A phenylalanine on a loop, with a leucine two places along the chain, marks this site on the DAC domain of DisA, the DNA integrity scanning protein of Mycobacterium tuberculosis. The binder is an antibody Fv. The structures and binding outcomes described here all come from computational prediction, and none has been measured.

Target sequence: RPTLREAVARLAPGTGLRDGLERILRGRTGALIVLGHDENVEAICDGGFSLDVRYAATRLRELCKMDGAVVLSTDGSRIVRANVQLVPDPSIPTDESGTRHRSAERAAIQTGYPVISVSHSMNIVTVYVRGERHVLTDS

Starting design: VH: QVQLVQSGAEVKKPGASVKVSCKAFGYTFILYPMHWVRQAPGQGLEWVGWIFPLLDITRYAQKFQGRVTMTRDTSISTAYMELSRLRSDDTAVYYCARTGSGAKYDVILYWGQGTMVTVSS VL: DIQMTQSPSSVSASVGDRVTIACQASQSVNNYLNWYQQRPGKAPQLLIYKASSLQSGVPSRFSGSGSGTDFTLTINSLQPEDFATYYCQQSRGSRYTFGGGTKLEIK

The prefixes H: and L: mark the binder's heavy and light chains, and unprefixed residues belong to the target. Numbering is sequential along each chain. Each variant is made from and compared with the working design, the best so far.

## Variant 1: H:P33W

Is it true that H:P33W would leave binding unaffected? No, predicted binding drops. H:Pro33 in CDR-H1 rests against the loop phenylalanine, Phe49. Tryptophan reaches both Phe49 and Leu51, but H:Trp50 and H:Phe52 lose their hold on Phe49, which suggests that the large ring crowds its neighbours.

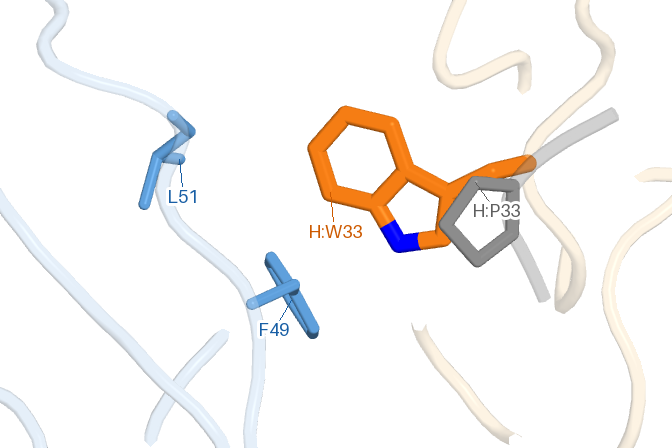
H:P33W beside Phe49 and Leu51, with the old side chain gray, the new one orange and target residues blue. These views use one predicted model apiece and draw its polar contacts as dashes; the text counts only contacts that most of the models share.

## Variant 2: L:G93D

If we make L:G93D, do we lose affinity? Yes, computed affinity falls. Glycine and aspartate alike only graze Ser50 from this CDR-L3 position. Elsewhere, H:Trp50 comes away from Phe49 and Leu51, so the cost may be indirect.

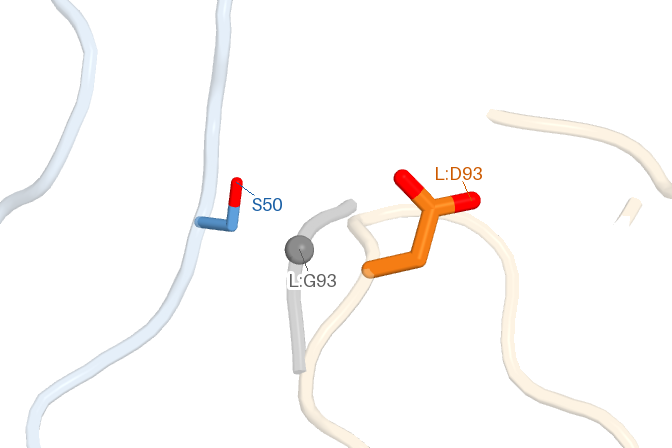
L:G93D near Ser50.

## Variant 3: H:R59W

Does H:R59W make the antibody bind better? No, it is predicted to bind worse. H:Arg59 in CDR-H2 hydrogen-bonds to the backbone of Leu51 and Asp52, despite the like charge of Arg78 nearby. Tryptophan merely lies against Asp52, apparently a poor exchange for those bonds.

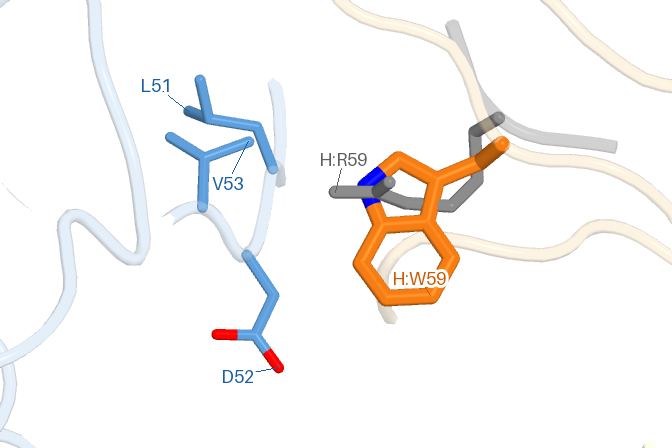
H:R59W with Leu51, Asp52 and Val53.

## Variant 4: H:W50Y

Does H:W50Y impair binding? Yes, modelled binding is impaired. H:Trp50 in CDR-H2 spans Phe49 and Leu51. Tyrosine keeps Phe49 and adds a hydrogen bond to the Ser50 backbone, but gives up Leu51. The broader tryptophan ring probably covers this hydrophobic pair better.

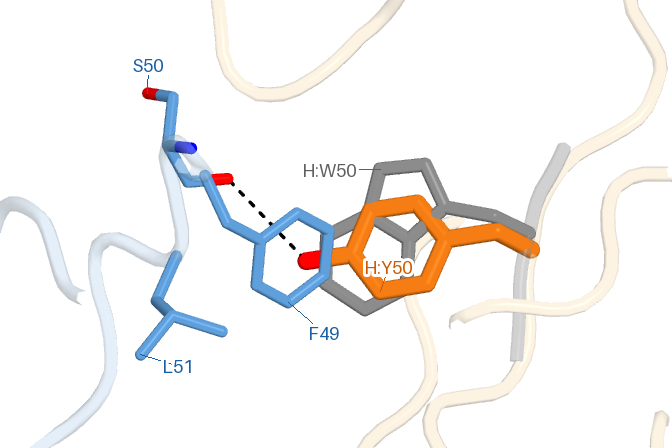
H:W50Y with Phe49, Ser50 and Leu51.

## Variant 5: H:I57V

Would the H:I57V variant bind better or worse than the working design? Slightly better, by prediction, and the mutation is carried forward. H:Ile57 in CDR-H2 touches Leu51 and Val53, while the shorter valine touches only Val53. The contacts do not explain the small gain.

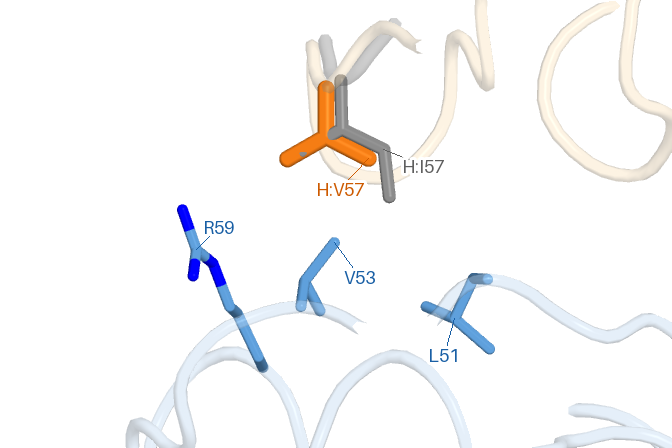
H:I57V with the target's Leu51, Val53 and Arg59.

## Variant 6: L:S94W

Would L:S94W leave binding unaffected? No, binding is expected to drop. L:Ser94 in CDR-L3 sits against Leu51, whereas tryptophan lies on Ser50, and L:Tyr32 loses its hydrogen bond to Arg81. The added bulk may shift how the light chain meets the target.

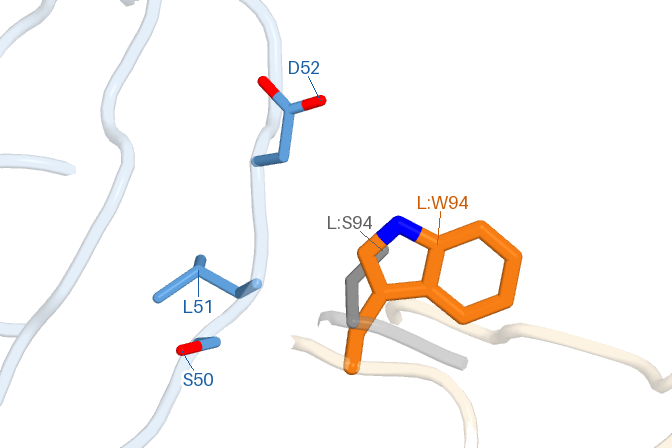
L:S94W beside Ser50, Leu51 and Asp52.

## Variant 7: H:V57E/H:D106N

If we make H:V57E/H:D106N, do we lose affinity? Yes, predicted affinity falls. H:Glu57 keeps the Val53 contact and forms a salt bridge with the target's Arg59, while H:106 in CDR-H3 stays marginal to the interface. However, Leu51 loses both its packing with H:Trp50 and its backbone bond to H:Arg59. Those losses may outweigh the salt bridge, though neither mutation can be blamed alone.

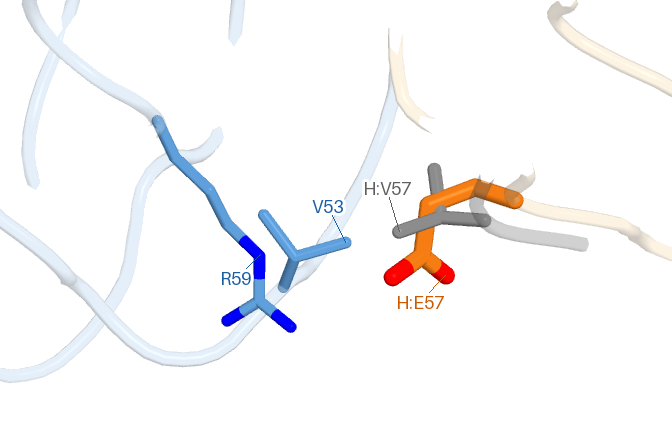
H:V57E with the target's Val53 and Arg59.

## Variant 8: H:W50L

Does H:W50L improve binding? No, the variant is modelled to bind far worse. Leucine makes no lasting contact where tryptophan covers Phe49 and Leu51. Being hydrophobic seems insufficient when the side chain is too short to reach the patch.

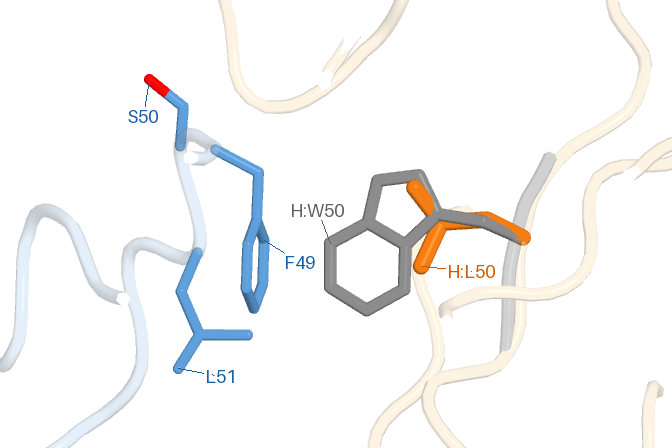
H:W50L with Phe49, Ser50 and Leu51.

## Variant 9: H:W50V/H:V57W

Does H:W50V/H:V57W impair binding? No, predicted binding is about the same, and the working design stays. H:Val50 falls short of the target, but H:Trp57 spreads over Phe49, Leu51, Asp52 and Val53 and bonds to the Asp52 backbone. H:Arg59 trades its backbone bonds for a salt bridge with Asp52. The new tryptophan plausibly stands in for the one removed.

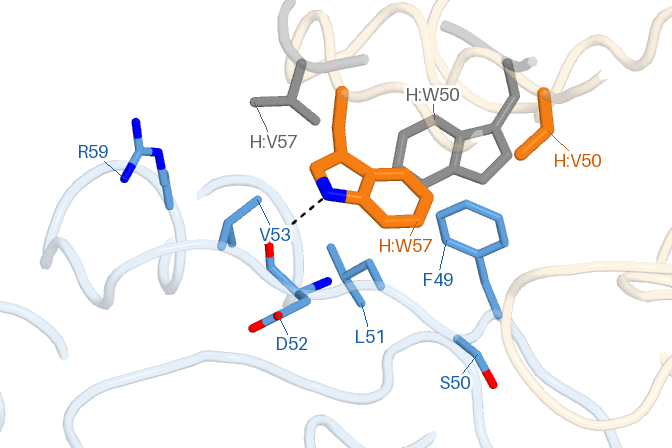
H:W50V/H:V57W along the stretch from Phe49 to Val53.

## Variant 10: H:W50Y

With H:Val57 now in place, would H:W50Y bind better or worse than the working design? Far worse, by prediction. Tyrosine keeps Phe49 but swaps packing on Leu51 for a bond to its backbone, and H:Val57 leaves Val53. Again, a hydrogen bond appears unable to replace hydrophobic coverage.

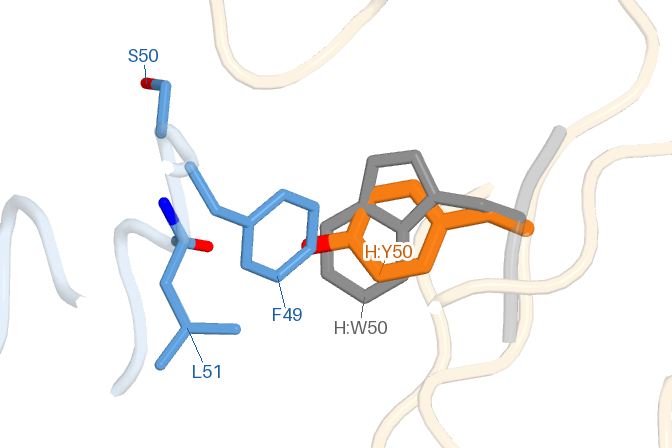
H:W50Y beside Phe49, Ser50 and Leu51.

## Variant 11: L:Y32R/L:S94V

Is it true that L:Y32R/L:S94V would leave binding unaffected? Yes, computed binding is essentially unchanged, and the pair is not kept. L:Tyr32 in CDR-L1 hydrogen-bonds to Arg81. Arginine instead forms a salt bridge with Glu42 and bonds to the Cys45 backbone, while bringing a like charge close to Arg81. L:94 moves from Leu51 to Ser50, and H:Trp50 also loses Leu51. Gains and losses may cancel.

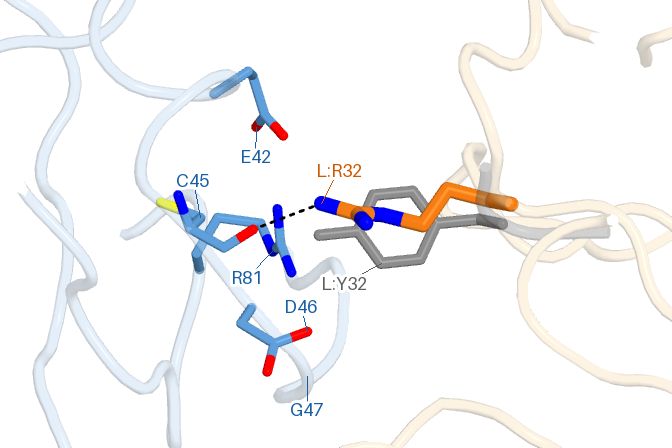
L:Y32R with Glu42, Cys45 and Arg81.

## Variant 12: H:L31T/H:F52M

If we make H:L31T/H:F52M, do we lose affinity? Yes, affinity is expected to fall. H:Phe52 in CDR-H2 links Phe49 with the helix residues Leu63 and Met66, but methionine retains only Phe49. In CDR-H1, threonine loses the faint contact of H:Leu31 with Met66. The missing aromatic ring is a plausible cause, but the pair does not isolate it.

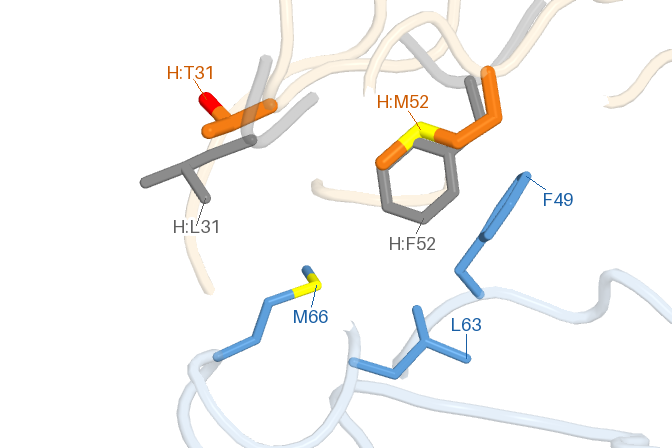
H:L31T/H:F52M with Phe49, Leu63 and Met66.

## Variant 13: H:V57I/L:S94V

Does H:V57I/L:S94V make the antibody bind better? No, predicted binding stays about the same, and neither mutation is kept. H:Ile57 touches Val53 just as valine does. L:Val94 adds Ser50 to the Leu51 contact, perhaps offset by H:Trp50 losing Phe49 and L:Tyr32 losing its bond to Arg81.

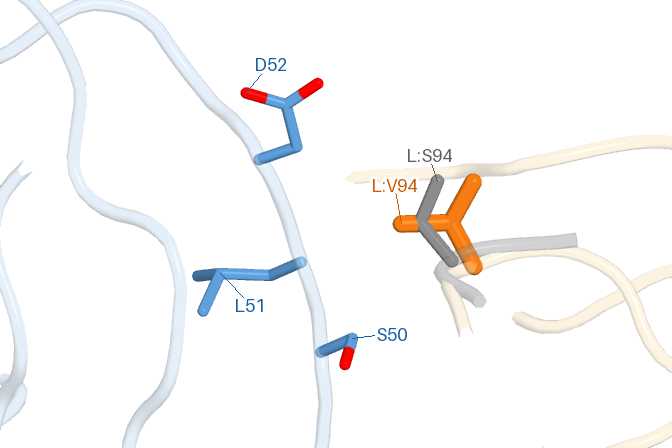
L:S94V beside Ser50, Leu51 and Asp52.

## Variant 14: L:Y32D/L:R92H

Does L:Y32D/L:R92H impair binding? Yes, modelled binding is weaker. The bond from L:Tyr32 to Arg81 disappears, as does the glancing contact of L:Arg92 in CDR-L3 with Glu42 and Ser50. Neither replacement engages the target steadily, which probably loosens the light chain's hold.

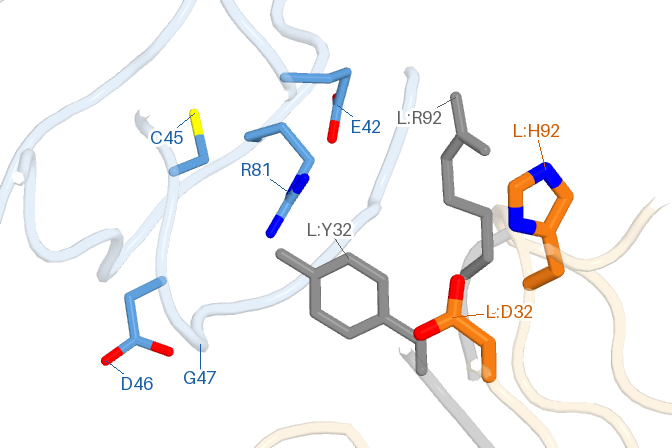
L:Y32D/L:R92H with Glu42, Asp46 and Arg81.

## Variant 15: H:R59F

Would H:R59F bind better or worse than the working design? The prediction is worse. Phenylalanine lies against Leu51, Asp52 and Val53, but its ring cannot donate the hydrogen bonds that arginine makes to the backbone. As with tryptophan here, packing seems an inadequate substitute.

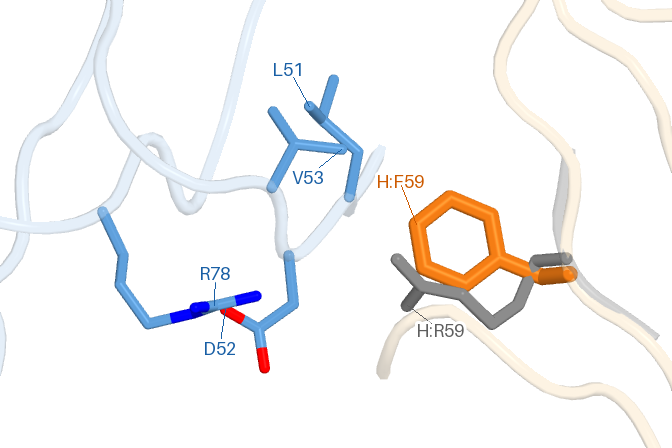
H:R59F with Leu51, Asp52, Val53 and Arg78.

## Variant 16: H:W50Y/H:L54F

Would H:W50Y/H:L54F leave binding unaffected? No, predicted binding drops sharply. In the working design, H:Trp50 covers Phe49 and Leu51, and H:Leu54 in CDR-H2 meets Glu62 and Met66. The variant cannot be placed reliably on the target, so its contacts are unknown. H:W50Y is already costly alone, leaving the effect of H:L54F unclear.

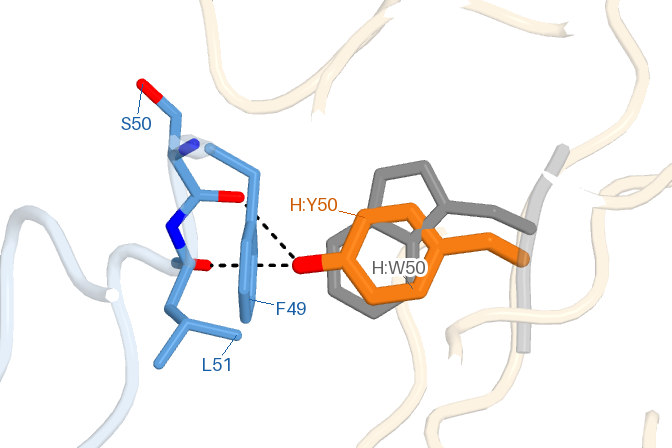
H:W50Y with Phe49, Ser50 and Leu51.

## Variant 17: H:R59V

If we make H:R59V, do we lose affinity? Yes, computed affinity falls steeply. Valine gives up the bonds to the Leu51 and Asp52 backbone, and H:Trp50 also slips off Leu51. Unlike the aromatic replacements, valine offers no stable contact in return, which may explain the larger loss.

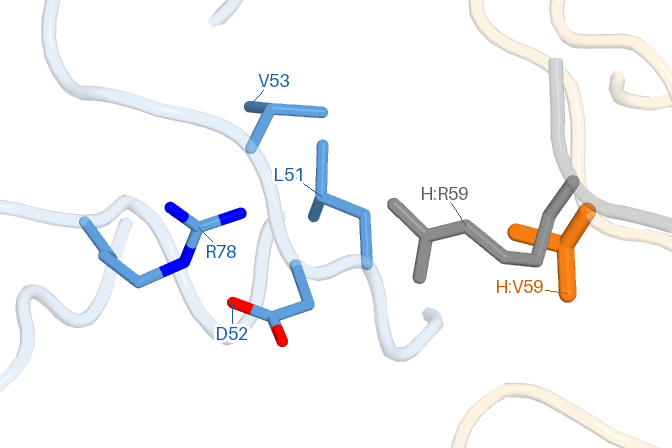
H:R59V with Leu51, Asp52, Val53 and Arg78.

## Variant 18: L:R92Y

Does L:R92Y make the antibody bind better? Yes, predicted binding rises slightly, and the mutation joins the working design. L:Arg92 only brushes Glu42 and Ser50, whereas L:Tyr92 hydrogen-bonds to Arg81 through its own backbone. Tyrosine may help by settling the loop, and by removing a positive charge near Arg81.

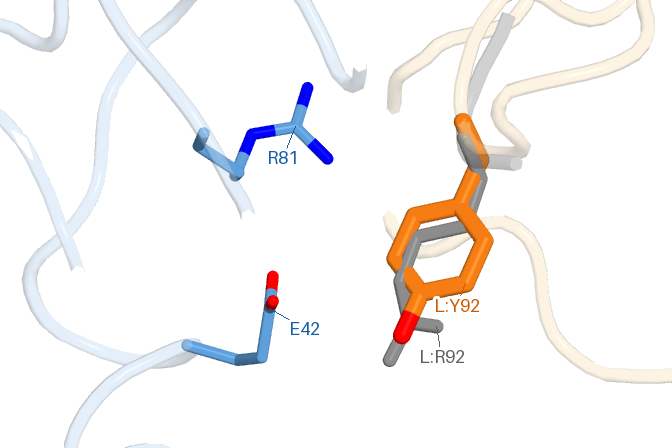
L:R92Y with Glu42 and Arg81.

## Variant 19: L:Y32R/L:G93S

Does L:Y32R/L:G93S impair binding? No, it improves predicted binding, and both mutations are kept. In the working design, L:Tyr32 bonds to the Gly47 backbone and rests on Gly47 and Arg81. Arginine bonds to the backbones of Gly47 and Gly48 and adds a salt bridge with Glu42, still lying against the like-charged Arg81. L:Ser93 only grazes Ser50, as glycine does, while L:Ser94 shifts from Leu51 to Ser50. The new polar contacts are a plausible source of the gain, but L:Y32R is never tested alone and brings no net benefit in variant 11, so context may matter.

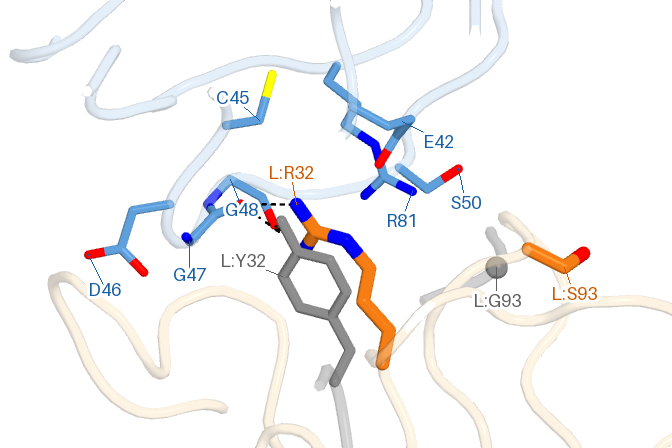
L:Y32R/L:G93S with Glu42, Gly47, Gly48, Ser50 and Arg81.

## What the target wants

The best design overall is variant 19, which carries H:I57V/L:Y32R/L:R92Y/L:G93S. It is predicted to bind far better than the starting design, and its interface is modelled with confidence.

Final design: VH: QVQLVQSGAEVKKPGASVKVSCKAFGYTFILYPMHWVRQAPGQGLEWVGWIFPLLDVTRYAQKFQGRVTMTRDTSISTAYMELSRLRSDDTAVYYCARTGSGAKYDVILYWGQGTMVTVSS VL: DIQMTQSPSSVSASVGDRVTIACQASQSVNNRLNWYQQRPGKAPQLLIYKASSLQSGVPSRFSGSGSGTDFTLTINSLQPEDFATYYCQQSYSSRYTFGGGTKLEIK

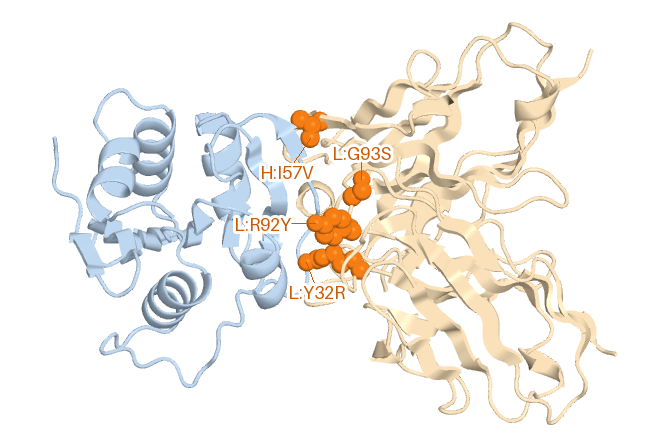
The final complex, with the target pale blue, the binder pale orange and side chains that differ from the start as orange spheres.

The predictions favor a broad aromatic ring over Phe49 and Leu51. H:Trp50 supplies it, although tryptophan at H:57 appears able to compensate when H:50 is valine. Around this core, they favor compact residues in H:Pro33 and H:Val57, with the hydrophobic H:Phe52, H:Leu54 and H:Leu55 against the helix bearing Glu62, Leu63 and Met66. H:Arg59, bonded to the backbone of Leu51 and Asp52, outperforms every replacement tried. H:Tyr105 on Phe49 and the salt bridge from L:Lys50 to Asp46 also feature in the final interface, though no variant tests them.

On the light chain, the predictions favor polar contacts with Glu42, Arg81 and the loop from Gly47 to Ser50, best achieved by L:Arg32 together with L:Tyr92 and L:Ser93, and a small side chain at L:94.

They argue against shrinking H:50 without replacing its coverage, removing the hydrogen-bonding arginine at H:59, placing tryptophan at H:33 or L:94, and placing aspartate at L:93. A new hydrogen bond or salt bridge seldom pays in these models when the heavy chain loses its cover of Phe49 or Leu51 in exchange.